Biochemist: A leucine on the face of a helix lies at the heart of this site, with a short strand nearby. The target is an anti-sigma factor antagonist from Roseburia, and the binder is a nanobody.

Target: MEAAYRKEADCMIVPMPREVDHHVAGNMSREIDLLAESWHVHRIVFDFAGTDFMDSSGIGILIGRKKTMDMHAGKVTAVNLGERVYKIFEKSGLFQIISLEEEEK

Starting nanobody: EVQLVESGGGVVQPGRSLRLSCAASGFAVSEAYLHWVRQAPGKGLEWIGNIFSDGDIDYNPSLKSLVTISRDDSTNTLYLQMNSLRAEDTAIYYCARVHILGRRGDNPTVRVYWGKGTLVTVSS

Structure prediction before any mutation:
């Protein structure tokens, strides 16, 4: 079964696909917005465990959800970055606005 | 196959009412977690409200006085009644199903299915 959105209390877990590009960005953005509002989430966690690549469309998903959560004093974090996605975060400046979340026990 | 088809959109004068329909197939609306959302031109998505399988309904507080969600289990159809329509209600209206794939305690895992939308234009 492919990864799907998970609610944990007031936190939403978003498993990112293998390639985060234009083909997925529009749908993911509207699905995240629907769930975040209807679930009244306080935090969105982007999970990159299965992700090998992300382009500017993918960066837009993250920036857009950060703007939305900031309006409601919420948080956006990321987990499980592989080496390539980590470099994309560095080069794009995403670490200035999205923090890495430490792994839970 | 899960399908959602919205209908009932069109051009309507300000102050009038309109009822939108969402015909569902591939699942029973009485067992589903269903939402209405809209997107105005050049704007982001706005959540209108949802109905749970038990019939309980949640609304966006800013829209609660203007809309009513209902469901007809015998025709497998979700409805959105909109009253006192204004120009800012011009949007594409979508219904969506949030399908619970599994649950660990109070923590559901979900997938979202979308209709293609129906356009409502409020114009004098």

Numbering is sequential along each chain, with no antibody scheme. How do the two meet?

Structural biologist: All the structures and binding effects we discuss are predicted by computation, not measured at the bench. That leucine, target L34, is surrounded by binder H35, V37, L45 and W114. The binder's CDR3 runs along the strand, where its P108 and V110 make backbone hydrogen bonds with target K7 and Y5.

Biochemist: What happens to the binder with Y33D in CDR1, plus T109A, V110L and V112G in CDR3?

Structural biologist: That mutant ranks far worse than the start. Originally, Y33 grazes target S38 and W39, T109 rests on A4, V110 meets Y5, L35 and W39, and V112 meets E31 and L35. The mutant has no reliable placement on the target, and this result cannot single out one mutation.

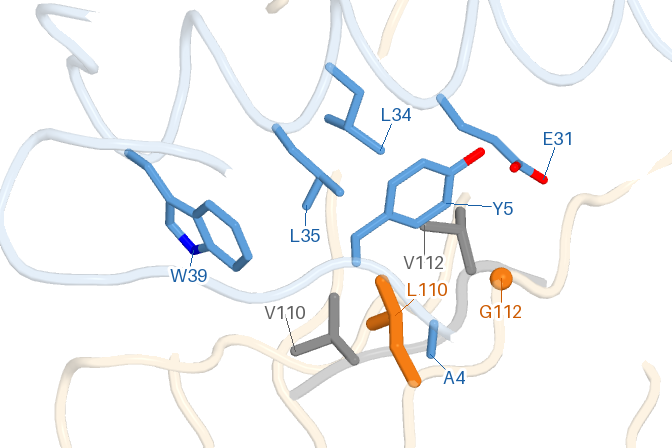
V110L and V112G are overlaid on the earlier design's pose near target Y5, E31, L35 and W39, with old side chains gray, new ones orange and target residues blue. Each close-up shows one of several predicted models, with close polar atoms joined by dashes; a bond that most other predictions lack is treated as absent in the text.

Biochemist: And V110A alone?

Structural biologist: It is predicted to impair binding severely. Valine's branched side chain lies against target Y5, L35 and W39, and with alanine no convincing complex forms. Alanine could make the same backbone hydrogen bond, so I infer that the missing nonpolar bulk, or valine's preference for an extended backbone, matters.

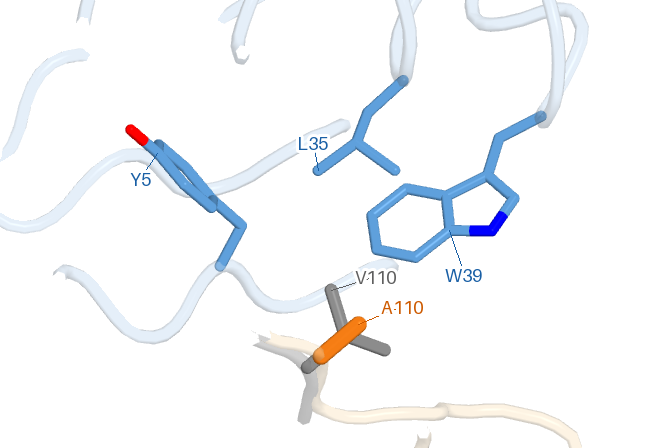
V110A is shown with target Y5, L35 and W39.

Biochemist: What about T109V, next door?

Structural biologist: It ranks about the same, so we keep the starting design. Threonine touches target A4, while valine touches both A4 and R6. The two side chains have similar shapes, and apparently neither the hydroxyl nor the added contact counts for much.

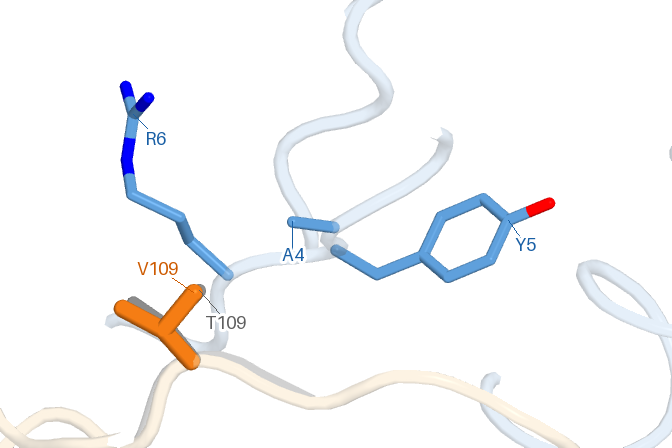
T109V appears beside target A4, Y5 and R6.

Biochemist: Suppose H35S in CDR1 comes with A96F, N107D and V110W in CDR3.

Structural biologist: The calculation strongly disfavors that combination. Beforehand, H35 leans on target L34 and A96 just brushes it. N107 touches target K7 and E8 and hydrogen-bonds to the A9 backbone, while V110 occupies its nonpolar patch. Afterward, the binding mode is uncertain. Tryptophan may crowd that patch, but the other mutations could contribute.

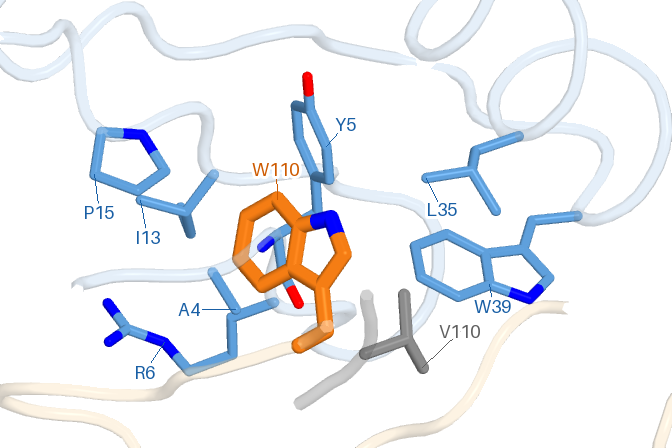
V110W is overlaid on the earlier design's pose among target residues including Y5, I13, P15, L35 and W39.

Biochemist: How does V110L do by itself?

Structural biologist: It is far inferior by the score. Valine's fit against target Y5, L35 and W39 gives way to a complex that cannot be modelled with confidence. Leucine is also hydrophobic, so size and branching probably matter. This mutation alone could account for the first mutant's result.

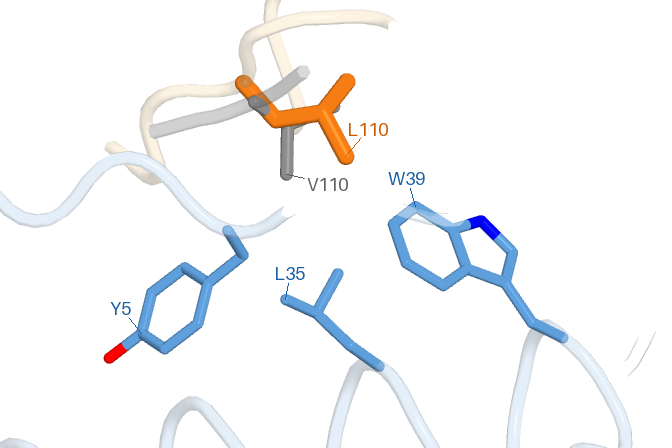
V110L is drawn with target Y5, L35 and W39.

Biochemist: What does R104T do, earlier in CDR3?

Structural biologist: It ranks better and becomes the best design so far. Neither arginine nor threonine keeps a steady hold on the target. Elsewhere, binder D58 gains a hydrogen bond to target H40. An indirect effect through loop shape or charge is plausible, but the local contacts don't explain it.

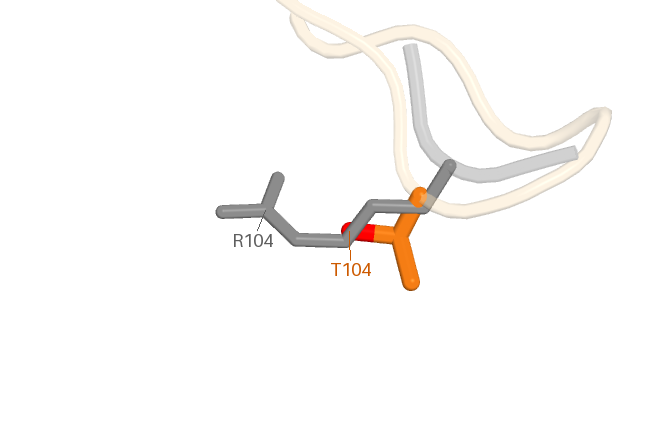
R104T is shown with no target residue close enough to draw.

Biochemist: Keeping R104T, what if we add D58N in CDR2?

Structural biologist: That is expected to hurt a great deal. Asparagine loses the hydrogen bond to target H40. Binder W47 also loses its backbone hydrogen bond to target E37 and its packing against S38 and H40. Aspartate's carboxylate may be a better partner for histidine than a neutral amide, helping to hold this whole edge in place.

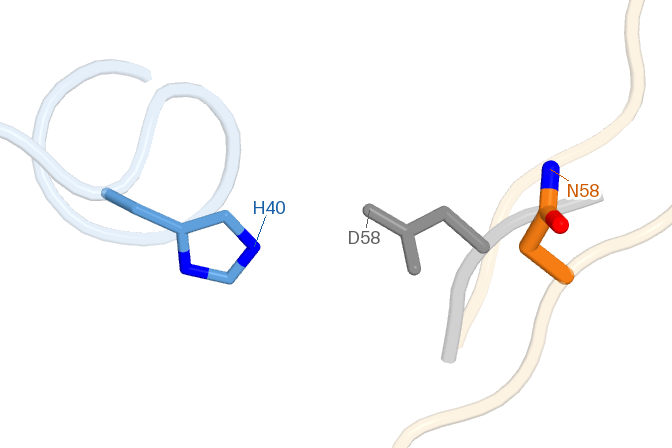
D58N appears with target H40.

Biochemist: Back in CDR3, what about P108L?

Structural biologist: The calculation favors it, so it joins R104T in the best design so far. Leucine keeps proline's backbone hydrogen bond and packing with target K7, while binder N107 stops touching that lysine. Those contacts don't explain the gain. Removing the proline ring may let the backbone lie more comfortably along the strand.

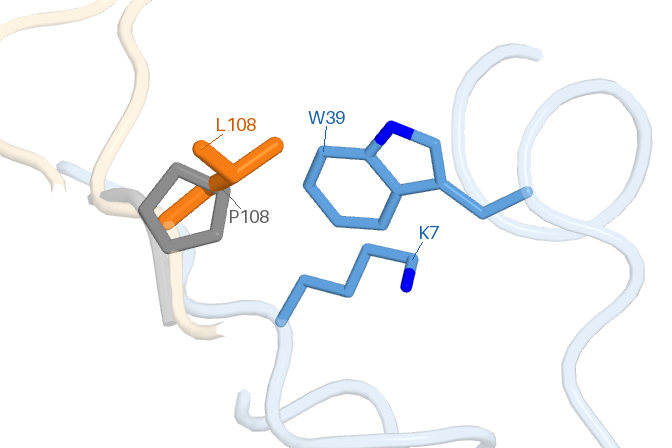
P108L is shown near target K7 and W39.

Biochemist: And V112L on that background?

Structural biologist: It ranks far worse. Valine touches target E31 and L35. Leucine keeps both and reaches Y5 and L34, and binder V37 picks up contact with target L34 too. The larger side chain might introduce strain, but the contacts alone don't account for the drop.

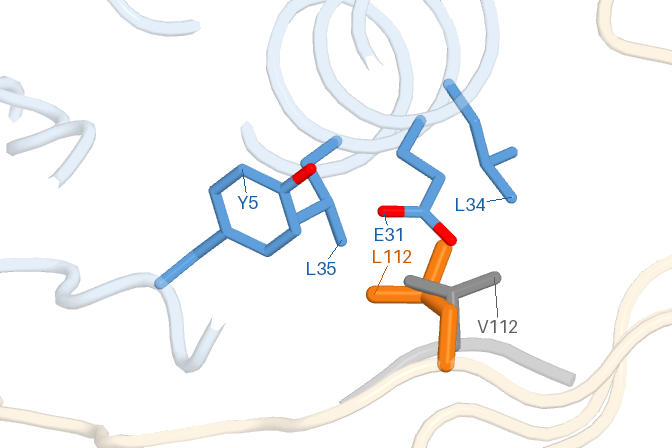
V112L is drawn among target Y5, E31, L34 and L35.

Biochemist: What about its neighbor, with R111F?

Structural biologist: That mutant is inferior by the score. Arginine lies against target E2 and forms a salt bridge with it, whereas phenylalanine rests on target M1 and A3. Nonpolar contact at the chain's tip seems a poor trade for the charge pair.

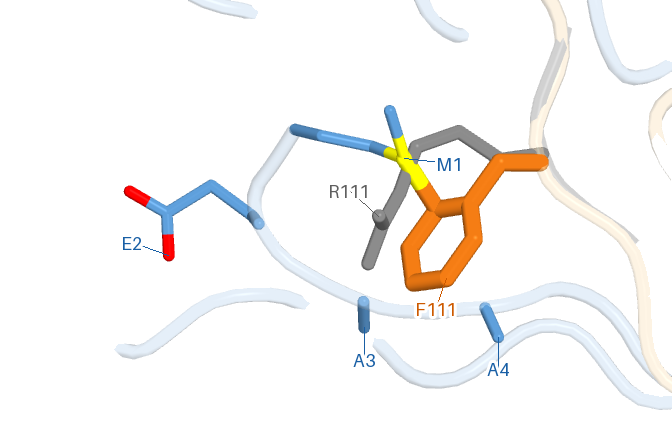
R111F appears beside target M1, E2, A3 and A4.

Biochemist: Take Y33F, N107W, T109Y and V112R together.

Structural biologist: They are predicted to impair binding greatly. In the best design so far, Y33 hydrogen-bonds to target W39, N107 touches E8, T109 skims A4 through R6, and V112 meets E31 and L35. The mutant has no dependable pose. It removes a hydrogen-bonding hydroxyl, adds bulky rings and puts a charge near target L35, and any of these might be responsible.

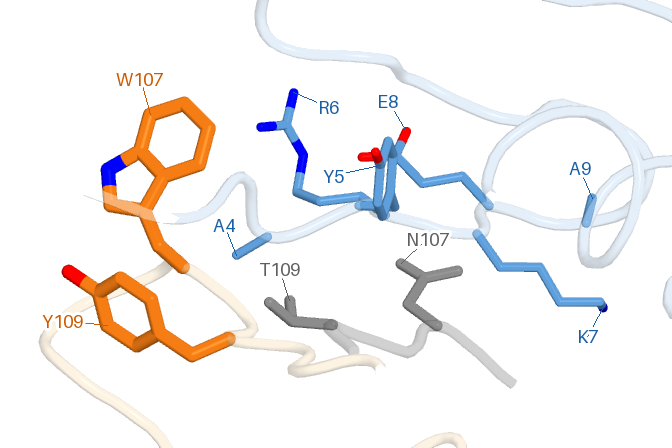
N107W and T109Y are overlaid on the earlier design's pose along target A4 through A9.

Biochemist: How does L108E fare?

Structural biologist: It is heavily disfavored by the calculation. Leucine has packing and a backbone hydrogen bond with target K7, but glutamate leaves the binder without a clear placement. One might expect an acid to pair with that lysine, yet nonpolar proline and leucine both seem to suit the spot better.

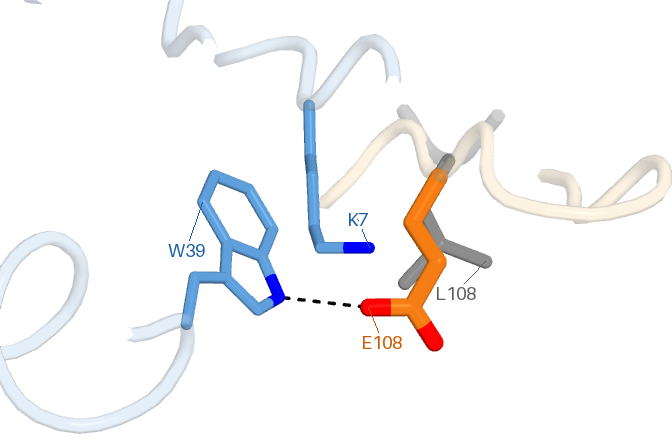
L108E is shown with target K7 and W39.

Biochemist: Over in CDR1, what does H35M do?

Structural biologist: The ranking is essentially unchanged, and histidine stays. Methionine keeps the contact with target L34 and adds S38. Binder V37 and W47 gain contact with target L34, and R111 with A4. Meanwhile, binder L45 lets go of target D33 and L34, and V110 of L35. The gains and losses may simply cancel.

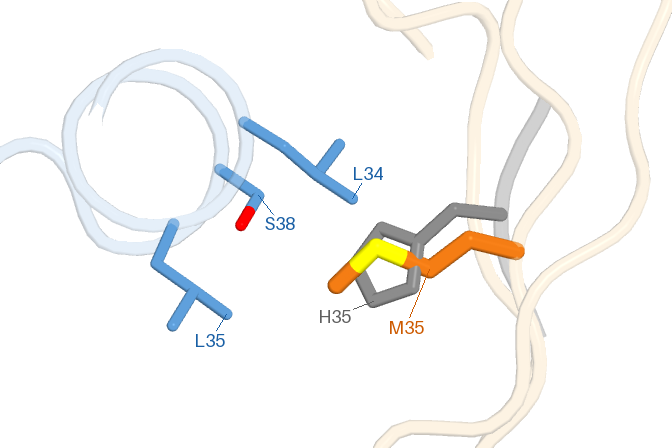
H35M is drawn near target L34, L35 and S38.

Biochemist: And V110K?

Structural biologist: It ranks far below the best design so far. Valine bonds to the backbone of target Y5 and nestles against L35 and W39, while lysine yields no trustworthy complex. A long, charged chain probably fits badly there. Alanine and leucine also fare poorly, which suggests a need for valine's particular shape.

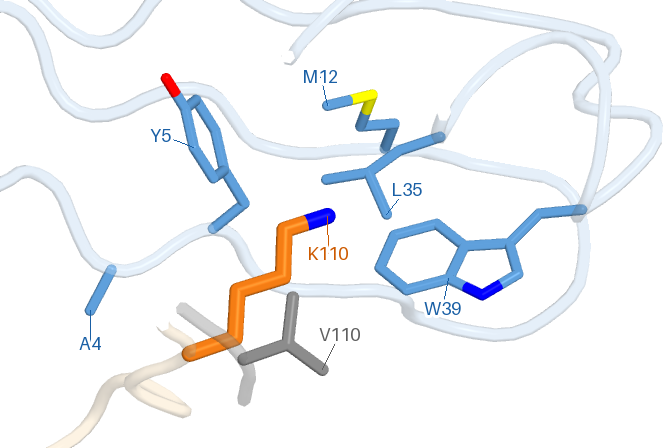
V110K is overlaid on the earlier design's pose near target A4, Y5, M12, L35 and W39.

Biochemist: What about V112H?

Structural biologist: That is expected to hurt badly. Valine sits against target E31 and L35, but with histidine the arrangement is too uncertain to describe. Taken with V112L, this suggests that the position has little room for a larger side chain in this background.

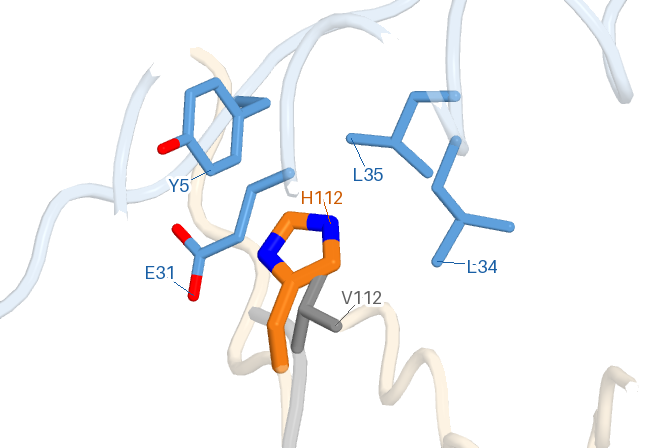
V112H is overlaid on the earlier design's pose beside target Y5, E31, L34 and L35.

Biochemist: How about H35F?

Structural biologist: It ranks worse. Like methionine, phenylalanine keeps target L34 and adds S38. Binder T109 also gains contact with target R6, and V112 with Y5. These additions don't explain the decline, though a rigid ring larger than histidine's may be harder to accommodate than flexible methionine.

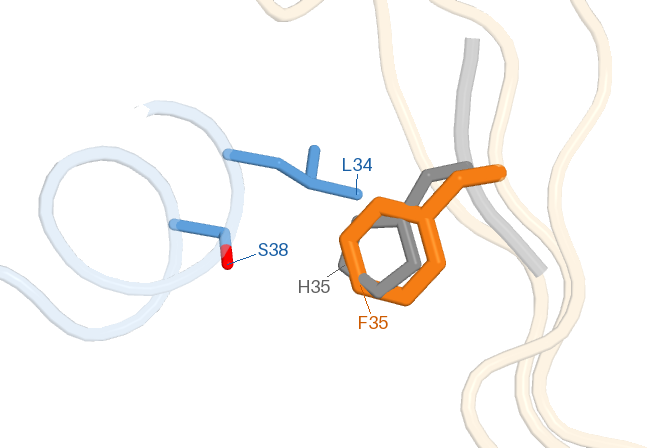
H35F appears with target L34 and S38.

Biochemist: What if we combine Y33E, I100P, V112L and Y113F?

Structural biologist: That mutant is superior by the score and becomes the best design so far. Y33E gives up the hydrogen bond to target W39, and CDR3 positions 100 and 113 have no lasting target contact before or after. L112 again extends valine's reach from target E31 and L35 to Y5 and L34, and binder V37 gains L34. Binder W47 loses its backbone hydrogen bond to target E37, and L108 its packing against K7.

V112L alone ranks far worse on the same background, so something among the other mutations evidently changes the balance. Proline might reshape the loop to accommodate leucine, but no mutant isolates that.

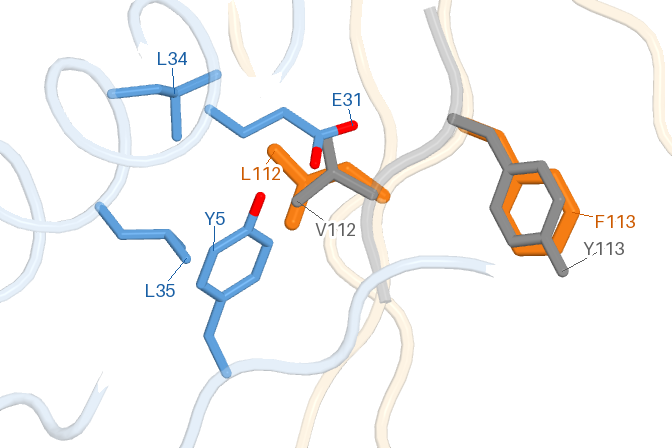
V112L and Y113F are shown with target Y5, E31, L34 and L35.

Biochemist: From there, what does L112R do?

Structural biologist: It is predicted to impair binding sharply, so leucine stays. Leucine lies among target Y5, E31, L34 and L35, whereas arginine gives no well-defined complex. Although target E31 offers an opposite charge, the space is probably too tight and too nonpolar for arginine.

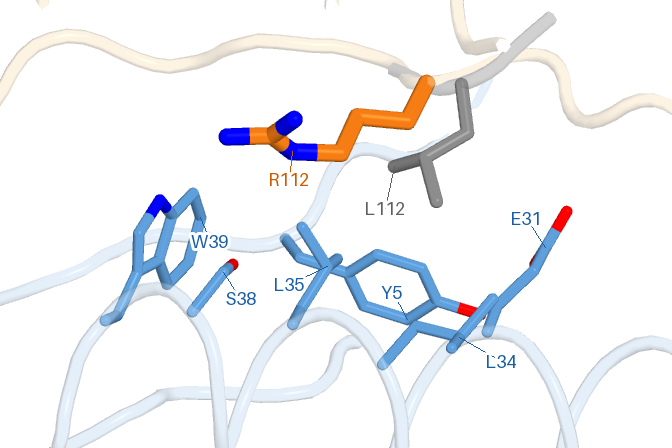
L112R is drawn among target Y5, E31, L34, L35, S38 and W39.

Biochemist: Which design comes out best overall?

Structural biologist: The one carrying Y33E, I100P, R104T, P108L, V112L and Y113F. It ranks far better than the start, and its interface is predicted with confidence.

Final nanobody: EVQLVESGGGVVQPGRSLRLSCAASGFAVSEAELHWVRQAPGKGLEWIGNIFSDGDIDYNPSLKSLVTISRDDSTNTLYLQMNSLRAEDTAIYYCARVHPLGRTGDNLTVRLFWGKGTLVTVSS

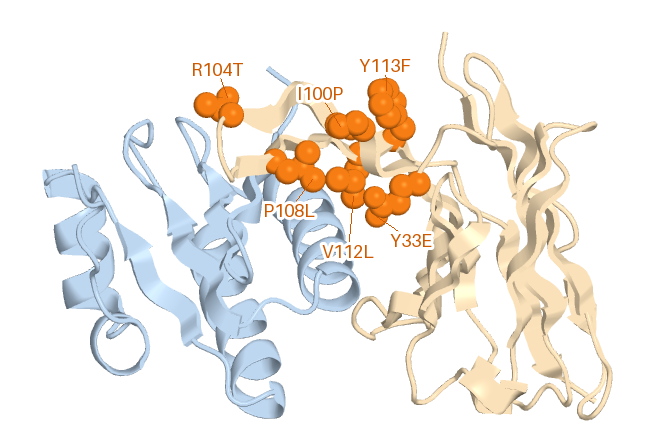
The whole final complex is shown with the target pale blue, the binder pale orange and side chains that differ from the start as orange spheres.

Biochemist: So what does this target want from a binder?

Structural biologist: The predictions favor a largely nonpolar cover over target L34 and L35, supplied by binder H35, V37, L45, V98, L112 and W114, with W47 against target E37 and S38. They also favor a CDR3 paired with the target strand through the backbones of positions 108 and 110. Valine is preferred at 110 over every alternative tried, and leucine at 108. Position 112 takes valine, or leucine when its companion mutations are present. Around that core, the favored polar partners are binder D58 for target H40 and binder R111 for target E2.

The predictions argue against resizing binder residue 110, placing glutamate at 108, using histidine or arginine at 112, or putting phenylalanine at 35. Valine at 109 and methionine at 35 are tolerated without benefit. Overall, they favor side chains that fit the local shape and keep those polar pairs, since extra contacts alone do not reliably improve the ranking.